# Editing a nanobody against an elapid DUF4939 protein

The target was a DUF4939 domain-containing protein from the snake family Elapidae, possibly represented here by a single domain. Its site lay across helices and neighbouring loops, with acidic residues beside a hydrophobic patch.

Target sequence: NEGGGRVSKLALPPAPPVRKSPVSMPEKFSGQMDKFPAFMGQCQLFISLRPEDFPTDRSKVGFMISLLTGQAANSATPLLVQDSPLLNHFQGFLQQMRVIWLHSESFWIKS

Starting nanobody: EVQLVESGGGVVQPGGSLRLSCVASRIITNIDFMAWYRQTPGNQRDWLATILSNDITIYADSVKGRFTVSRDNAKNTVYLQMNSLRPEDTALYYCRDIERGYWGQGTLVTVSS

Predicted structure:
């Protein structure tokens, strides 16, 4: 991402960015638990590499919710409709996702 | 090569309204993650609003309640409806494709009596 738009006004159009895609868009997450750690990592990496596109915790949470499908979307989409306080707390949202989709693994508890 | 083209800027009196458009070129196959920014001379660009897939929208506090971002996928276009404009809204307004990192050229909005 070359966050550089041509602010300077109405002068010349910017050349197209000579760029490679720095990081691919994270894959959508439908609730398959074995894919959850990759989803979390991809989202956090994408966000960290484009801070100008994620100026608030709400923008980070909204981005992740927009990548949810299926059962994962069903669990999260109402937060946006109800304007839940969790939308403004990125680390809290991540923790809720872990609770839902990444079981605390204790093999003496689970086998 | 130009991938995003903003239009709709102009001169308007305080309290007025404008609707900006951002048309994405045909090579941009989705406009699922788009944003609006503005910039005044000598300053960094200020984020205003983001529209994500499923029409999830997010606004900066400075424009919440006055500006509305929307999308028309059939026209490959994102809009910014600006109401209750103030002189402080005078700026060059940019569209951004978050997924691909593109910026448009900007469209000038001047709010003055």
């Amino acid at each position: 991402n070359e966050g550089g738009g041509r602010v300077s006004k109405l002068a010349l159009p910017p050349a197209p960015p000579v760029r490679k895609s720095p990081v691919s868009m994270p894959e959508k997450f439908s609730g398959q638990m074995d894919k959850f750690p990759a989803f979390m990592g991809q989202c956090q990496l994408f966000i960290s590499l484009r801070p100008e596109d994620f100026p608030t915790d709400r923008s980070k949470v909204g981005f992740m919710i927009s990548l949810l499908t299926g059962q994962a979307a069903n669990s999260a989409t109402p937060l946006l409709v109800q304007d839940s306080p969790l939308l403004n707390h990125f680390q809290g949202f991540l923790q809720q996702m872990r609770v839902i989709w990444l079981h605390s693994e204790s093999f003496w508890i689970k086998s | 090569e130009v991938q995003l083209v903003e239009s709709g800027g102009g001169v308007v009196q305080p309290g007025g309204s404008l609707r900006l458009s951002c048309v994405a070129s045909r090579i941009i196959t989705n406009i699922d993650f788009m944003a609006w920014y503005r910039q005044t001379p000598g300053n960094q660009r200020d984020w205003l609003a983001t529209i994500l897939s499923n029409d999830i929208t997010i606004y900066a506090d400075s424009v919440k309640g006055r500006f509305t971002v929307s999308r028309d996928n059939a026209k490959n276009t994102v809009y910014l409806q600006m109401n209750s404009l103030r002189p402080e809204d005078t700026a060059l307004y940019y569209c951004r494709d978050i997924e691909r990192g593109y910026w448009g050229q900007g469209t000038l909005v001047t709010v003055s009596s």

Numbering ran sequentially along each chain, without an antibody scheme. All structures, and every verdict on whether an edit strengthened, weakened or maintained binding, were computed rather than measured.

In the starting model, the binder's loops CDR1 and CDR2 covered target Met25 and the helix running from Arg58 to Ser66. Binder Arg96 in CDR3 and Tyr37 in the framework engaged the target's acidic Glu52 and Asp53, while framework Trp47 rested on target Pro55. Each mutant was made from the baseline, meaning the best design so far, and compared with it.

## The patch around target Met25

The first mutant changed binder phenylalanine 33 to tryptophan in CDR1, where the phenyl ring had rested on target Met25 and Phe63. The edit was expected to reduce affinity and was dropped. Tryptophan kept those contacts, reached target Leu67 and hydrogen-bonded to Ser66, but the pose shifted and binder Arg96 stopped packing against target Asp53. The larger ring may have gained its local contacts at the expense of the fit elsewhere.

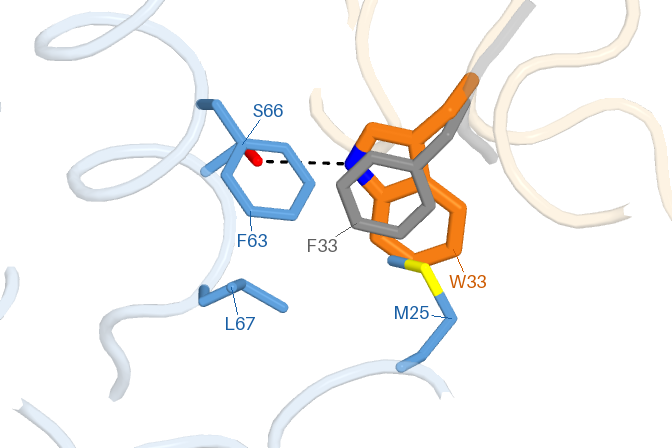
Phenylalanine 33 to tryptophan beside target Met25, Phe63, Ser66 and Leu67, with the old side chain gray, the new one orange and target residues blue. The close-ups each come from a single predicted structure, whose polar contacts are dashed; only those that persist from model to model count as bonds in the text.

In CDR3, binder glutamate 99, which lay against target Met25, was changed to arginine. A large reduction in affinity was predicted, so glutamate stayed. Arginine still touched Met25, although the binder had moved. Reversing the charge may have been unfavourable near the target's basic residues, but the contacts did not establish a cause.

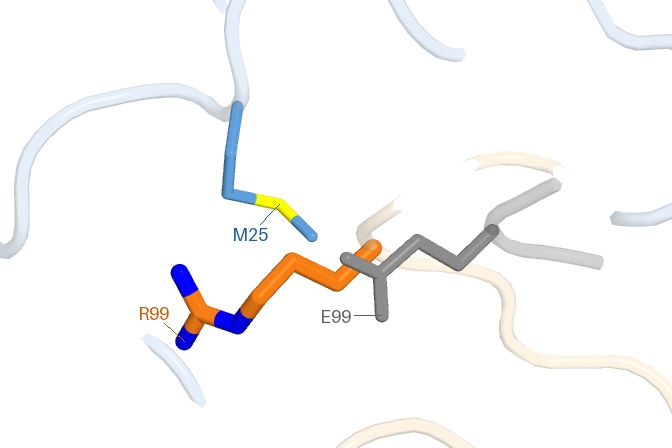
Glutamate 99 to arginine, with target Met25.

## The acidic patch and the rim

The next mutant combined asparagine 54 to glutamate in CDR2 with arginine 96 to glycine in CDR3. The asparagine had only grazed target Ser66, whereas the arginine had formed salt bridges with target Glu52 and Asp53. The pair was expected to reduce affinity sharply and was discarded. The mutant could not be placed reliably on the target. Loss of the positive charge facing the acidic patch was a plausible cause, though neither edit was tested alone.

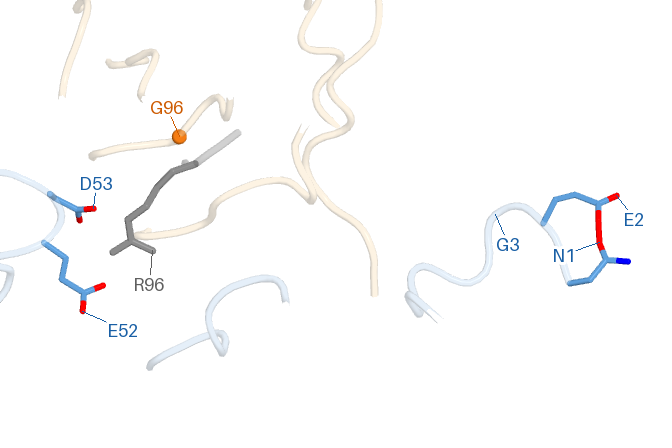
Arginine 96 to glycine, with target Glu52, Asp53 and the target's N-terminal residues.

Binder asparagine 30 to serine was paired with isoleucine 98 to leucine. Asn30, in CDR1, had no consistent partner, and Ile98, in CDR3, leaned on target Asp53. Predicted affinity fell steeply, and the baseline stood. No dependable model of the complex emerged. Moving the side-chain branch at position 98 might have spoiled a close fit, but an effect of the serine on CDR1 could not be excluded.

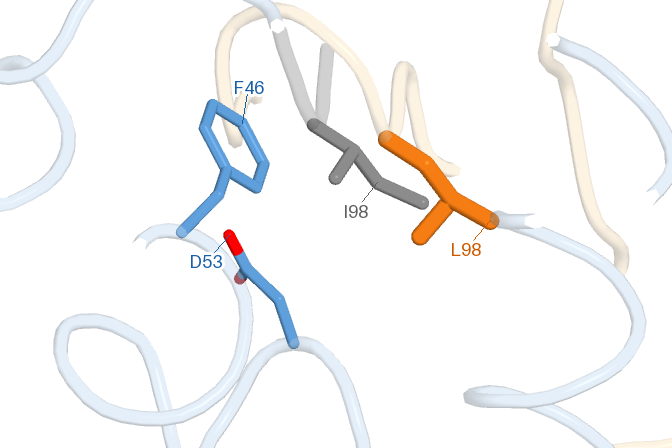
Isoleucine 98 to leucine, beside target Phe46 and Asp53.

At the binder's rim, asparagine 54 to glycine came together with arginine 100 to glutamine. The old residues had brushed target Ser66 and Arg19, respectively. This mutant was expected to enhance affinity and became the baseline. Gly54 had no stable contact, and Gln100 skimmed target Arg19, Lys20 and Ser21. As the pose shifted, binder Leu92 met target Pro13, and binder Ser53 lost its hydrogen bond to the backbone of target Ser66. Glycine may have eased the CDR2 turn, or glutamine may have relieved repulsion from a basic stretch of the target; their contributions could not be separated.

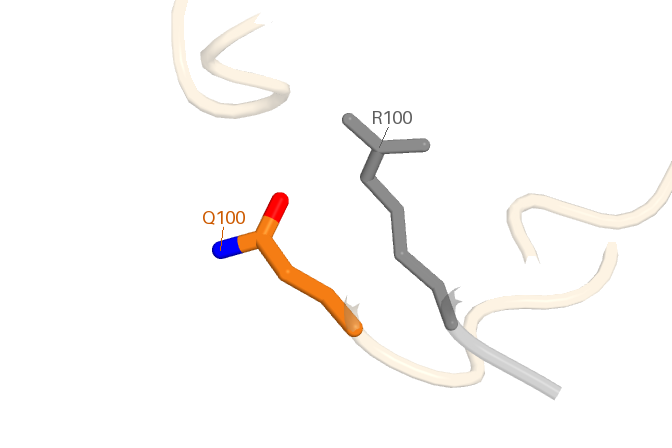
Arginine 100 to glutamine, with no target residue near enough to draw.

## CDR2 beside target Ile65

Binder isoleucine 56, now nestled against target Ile65 and Ser66, was changed to tyrosine. Affinity was expected to be greatly reduced, and isoleucine was retained. The mutant's placement was too uncertain for new contacts to be read. A long aromatic side chain was perhaps too bulky for a spot where a compact aliphatic one had lain against the helix.

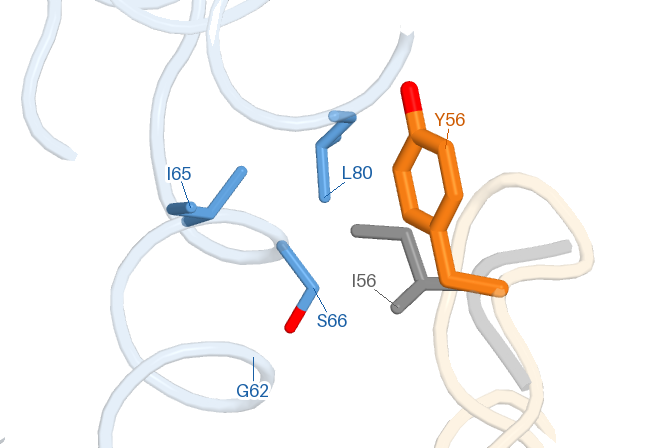
Isoleucine 56 to tyrosine, with target Gly62, Ile65, Ser66 and Leu80.

## The margins of CDR3

Aspartate 97 to phenylalanine altered a binder residue with no lasting contact with the target. The prediction was a large reduction in affinity, and the edit was rejected. Phenylalanine found no steady partner either, so contacts did not explain the result. The aspartate may have helped shape the loop that presented its neighbours, Arg96 and Ile98.

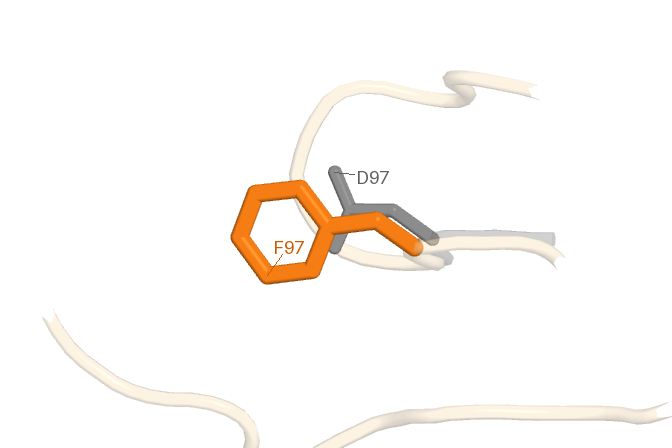
Aspartate 97 to phenylalanine, with no target residue within drawing range.

Binder glutamine 100, in light contact with target Arg19, Lys20 and Ser21, was next changed to tyrosine. This was expected to leave affinity about the same, and the baseline kept glutamine. Tyrosine only grazed Arg19, while binder Tyr37 lost its hydrogen bond to target Asp53. The position seemed to tolerate quite different neutral side chains, probably because it was so loosely engaged.

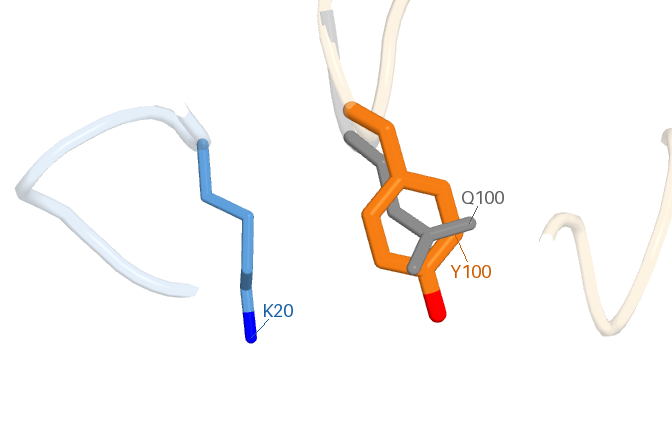
Glutamine 100 to tyrosine, near target Lys20.

## Target Lys28 and the helix face

In CDR2, serine 53 to tyrosine replaced a residue that just reached target Lys28 and Ser66. Reduced affinity was predicted, so serine remained. The ring made the same marginal contacts, and binder Arg96 was no longer close to the like-charged target Arg50. That separation should, if anything, have helped, which left the loss unexplained by the contacts.

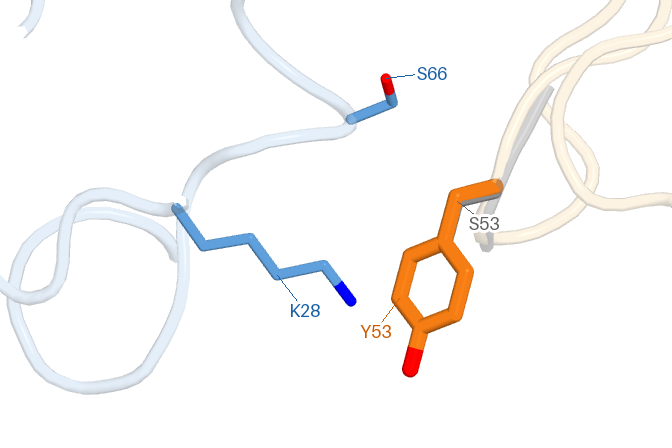
Serine 53 to tyrosine, with target Lys28 and Ser66.

Another mutant joined binder phenylalanine 33 to threonine with serine 53 to histidine. In this baseline, Phe33 covered target Met25, Phe63 and Leu67, and Ser53 lay at the fringe of target Lys28 and Ser66. Together the edits were expected to reduce affinity, and neither was kept. Histidine settled against Lys28, but threonine retained only a faint touch on Met25. Uncovering the hydrophobic patch probably cost more than the histidine offered, although the edits were not isolated.

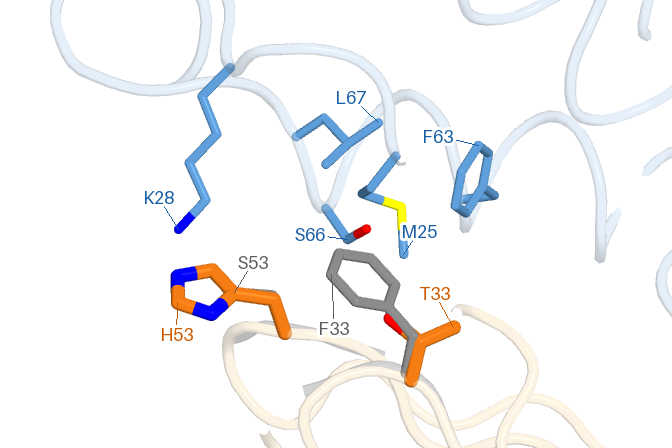
Phenylalanine 33 to threonine and serine 53 to histidine, with target Met25, Lys28, Phe63, Ser66 and Leu67.

Binder isoleucine 58, seated on target Arg58 and Ser59, was changed to leucine. The edit was expected to reduce affinity severely and was set aside. Leucine touched the same residues, but the pose moved. Because the two side chains are isomers of similar hydrophobicity, the difference probably lay in shape, with isoleucine's branch next to the backbone fitting this end of the helix better.

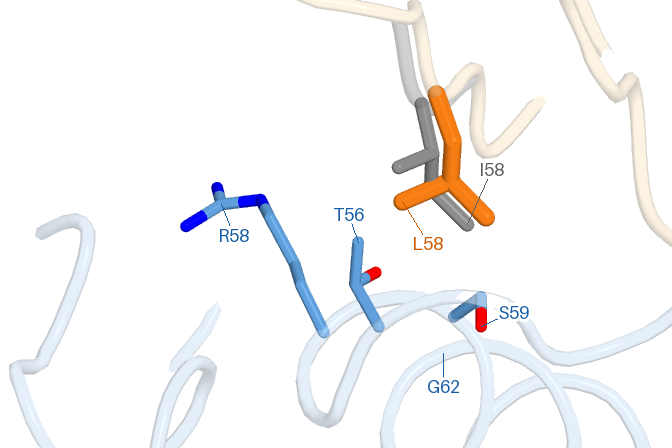
Isoleucine 58 to leucine, beside target Thr56, Arg58, Ser59 and Gly62.

Leucine 52 to tyrosine changed the CDR2 residue lying over target Gly62, Phe63 and Ser66. Enhanced affinity was predicted, and the edit joined Gly54 and Gln100 in the baseline. Tyrosine preserved those contacts and extended to target Ser59, packing against it and hydrogen-bonding to its backbone. Having no side chain, target Gly62 probably left room for a flat ring to lie along the helix with its hydroxyl in reach of the backbone.

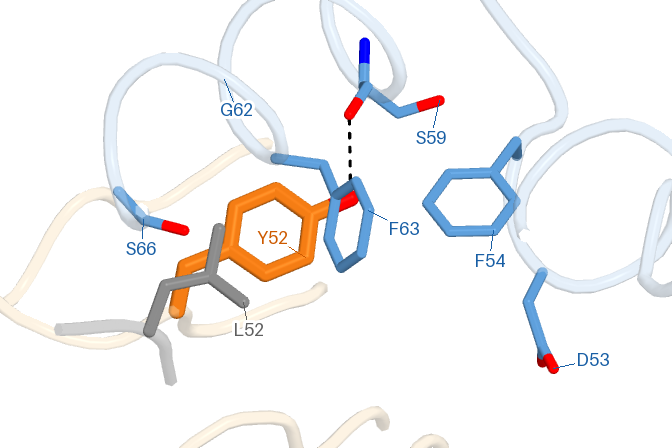
Leucine 52 to tyrosine, with target Ser59, Gly62, Phe63 and Ser66.

Binder tyrosine 52 was then changed to threonine, replacing the ring that spanned target Ser59, Gly62, Phe63 and Ser66. Expected affinity dropped steeply, and tyrosine stayed. The modelling gave no trustworthy pose. Threonine also carries a hydroxyl, but was presumably too short to cover the helix or reach the Ser59 backbone.

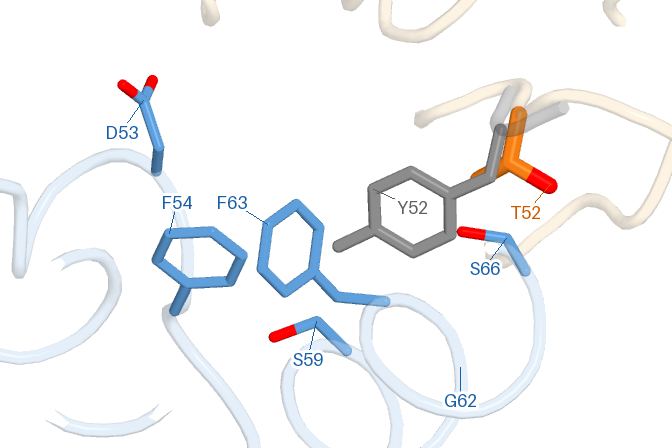
Tyrosine 52 to threonine, laid onto the baseline's pose, with target Ser59, Gly62, Phe63 and Ser66.

Serine 53 to threonine was combined with isoleucine 58 to leucine, both in CDR2. The serine had brushed target Lys28 and Ser66, and the isoleucine had pressed against target Arg58 and Ser59. This mutant was expected to reduce affinity greatly and went no further. Its position on the target remained unresolved. The leucine had been very unfavourable alone in an earlier baseline and could have accounted for the loss, leaving the threonine's effect unknown.

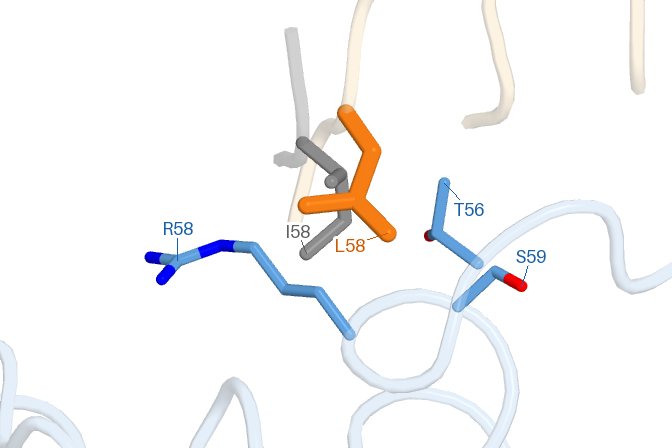
Isoleucine 58 to leucine, with target Thr56, Arg58 and Ser59.

## The base of CDR3

Binder tyrosine 102, which had no persistent contact with the target, was changed to isoleucine. Predicted affinity was essentially unchanged, and the edit was not carried forward. Isoleucine was likewise unengaged, suggesting that this position contributed little to the interface.

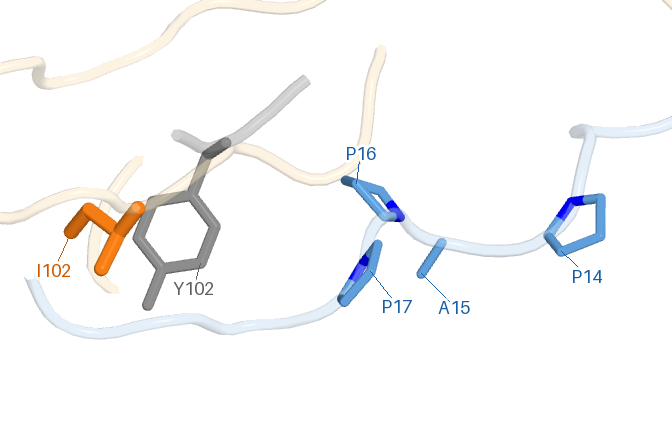
Tyrosine 102 to isoleucine, near target Pro14, Ala15, Pro16 and Pro17.

## The helix face and the surface around target Phe46

Tyrosine 52 to valine edited the binder residue that hydrogen-bonded to target Ser59 and lay along Gly62, Phe63 and Ser66. A large reduction in affinity was expected, so the baseline held. Of those partners, valine kept only Ser66; the pose shifted, and binder Ile56 reached target Leu80. Like threonine, valine seemed too short for a surface that leucine had covered and tyrosine had covered more fully.

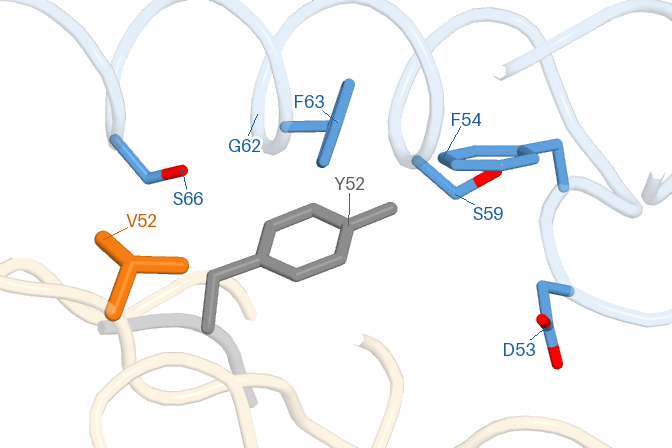
Tyrosine 52 to valine, beside target Ser59, Gly62, Phe63 and Ser66.

Binder serine 53 to glutamine was paired with isoleucine 98 to glutamine. Ser53 had lightly touched target Lys28 and Ser66, while Ile98 had rested on target Phe46 and Asp53 and made a backbone hydrogen bond to Arg50. The pair was expected to reduce affinity strongly and was not adopted. Gln53 packed against Ser66 and hydrogen-bonded to its backbone and to Lys28. Gln98 kept Arg50 and Asp53 but lost Phe46, and in the shifted pose binder Tyr52 no longer packed against target Ser59. The new polar contacts apparently failed to offset the lost packing, though neither edit could be blamed alone.

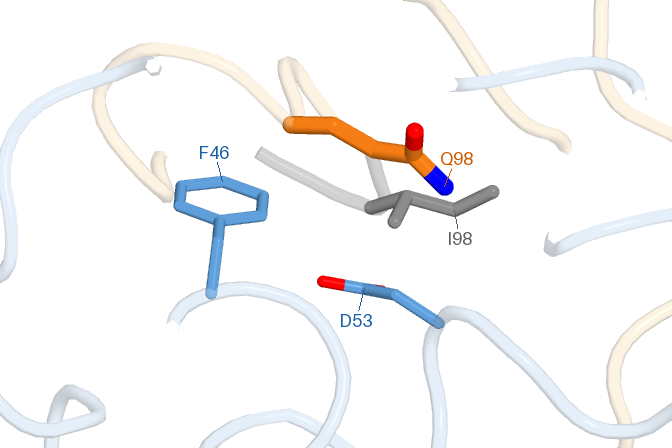
Isoleucine 98 to glutamine, with target Phe46 and Asp53.

## The whole interface

The best design carried leucine 52 to tyrosine, asparagine 54 to glycine and arginine 100 to glutamine. Together these were expected to enhance affinity greatly over the start, and the interface was modelled with confidence.

Final nanobody: EVQLVESGGGVVQPGGSLRLSCVASRIITNIDFMAWYRQTPGNQRDWLATIYSGDITIYADSVKGRFTVSRDNAKNTVYLQMNSLRPEDTALYYCRDIEQGYWGQGTLVTVSS

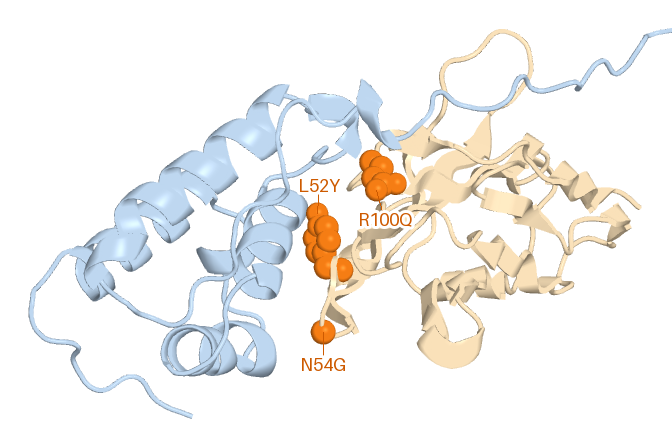
The final complex, with the target pale blue, the binder pale orange and side chains that differ from the start as orange spheres.

The predictions favoured a binder that fitted the target's helix closely: tyrosine at position 52 for packing and a hydrogen bond to the backbone, isoleucines at 56 and 58, and phenylalanine at 33 over target Met25, Phe63 and Leu67. In CDR3 they favoured glutamate over arginine at 99 and, on the evidence of paired edits, a positive Arg96 facing target Asp53 and a hydrophobic Ile98 against target Phe46. Framework Tyr37 and Trp47 added hydrogen bonds and packing but were never varied. At the binder's rim, the preferred combination was a small Ser53, Gly54 and a neutral residue at 100.

The predictions argued against short side chains at binder position 52, larger rings at 33, 53 or 56, and phenylalanine in place of Asp97. Even leucine for isoleucine at 58 was costly, and extra hydrogen bonds brought no predicted gain in mutants that lost existing packing.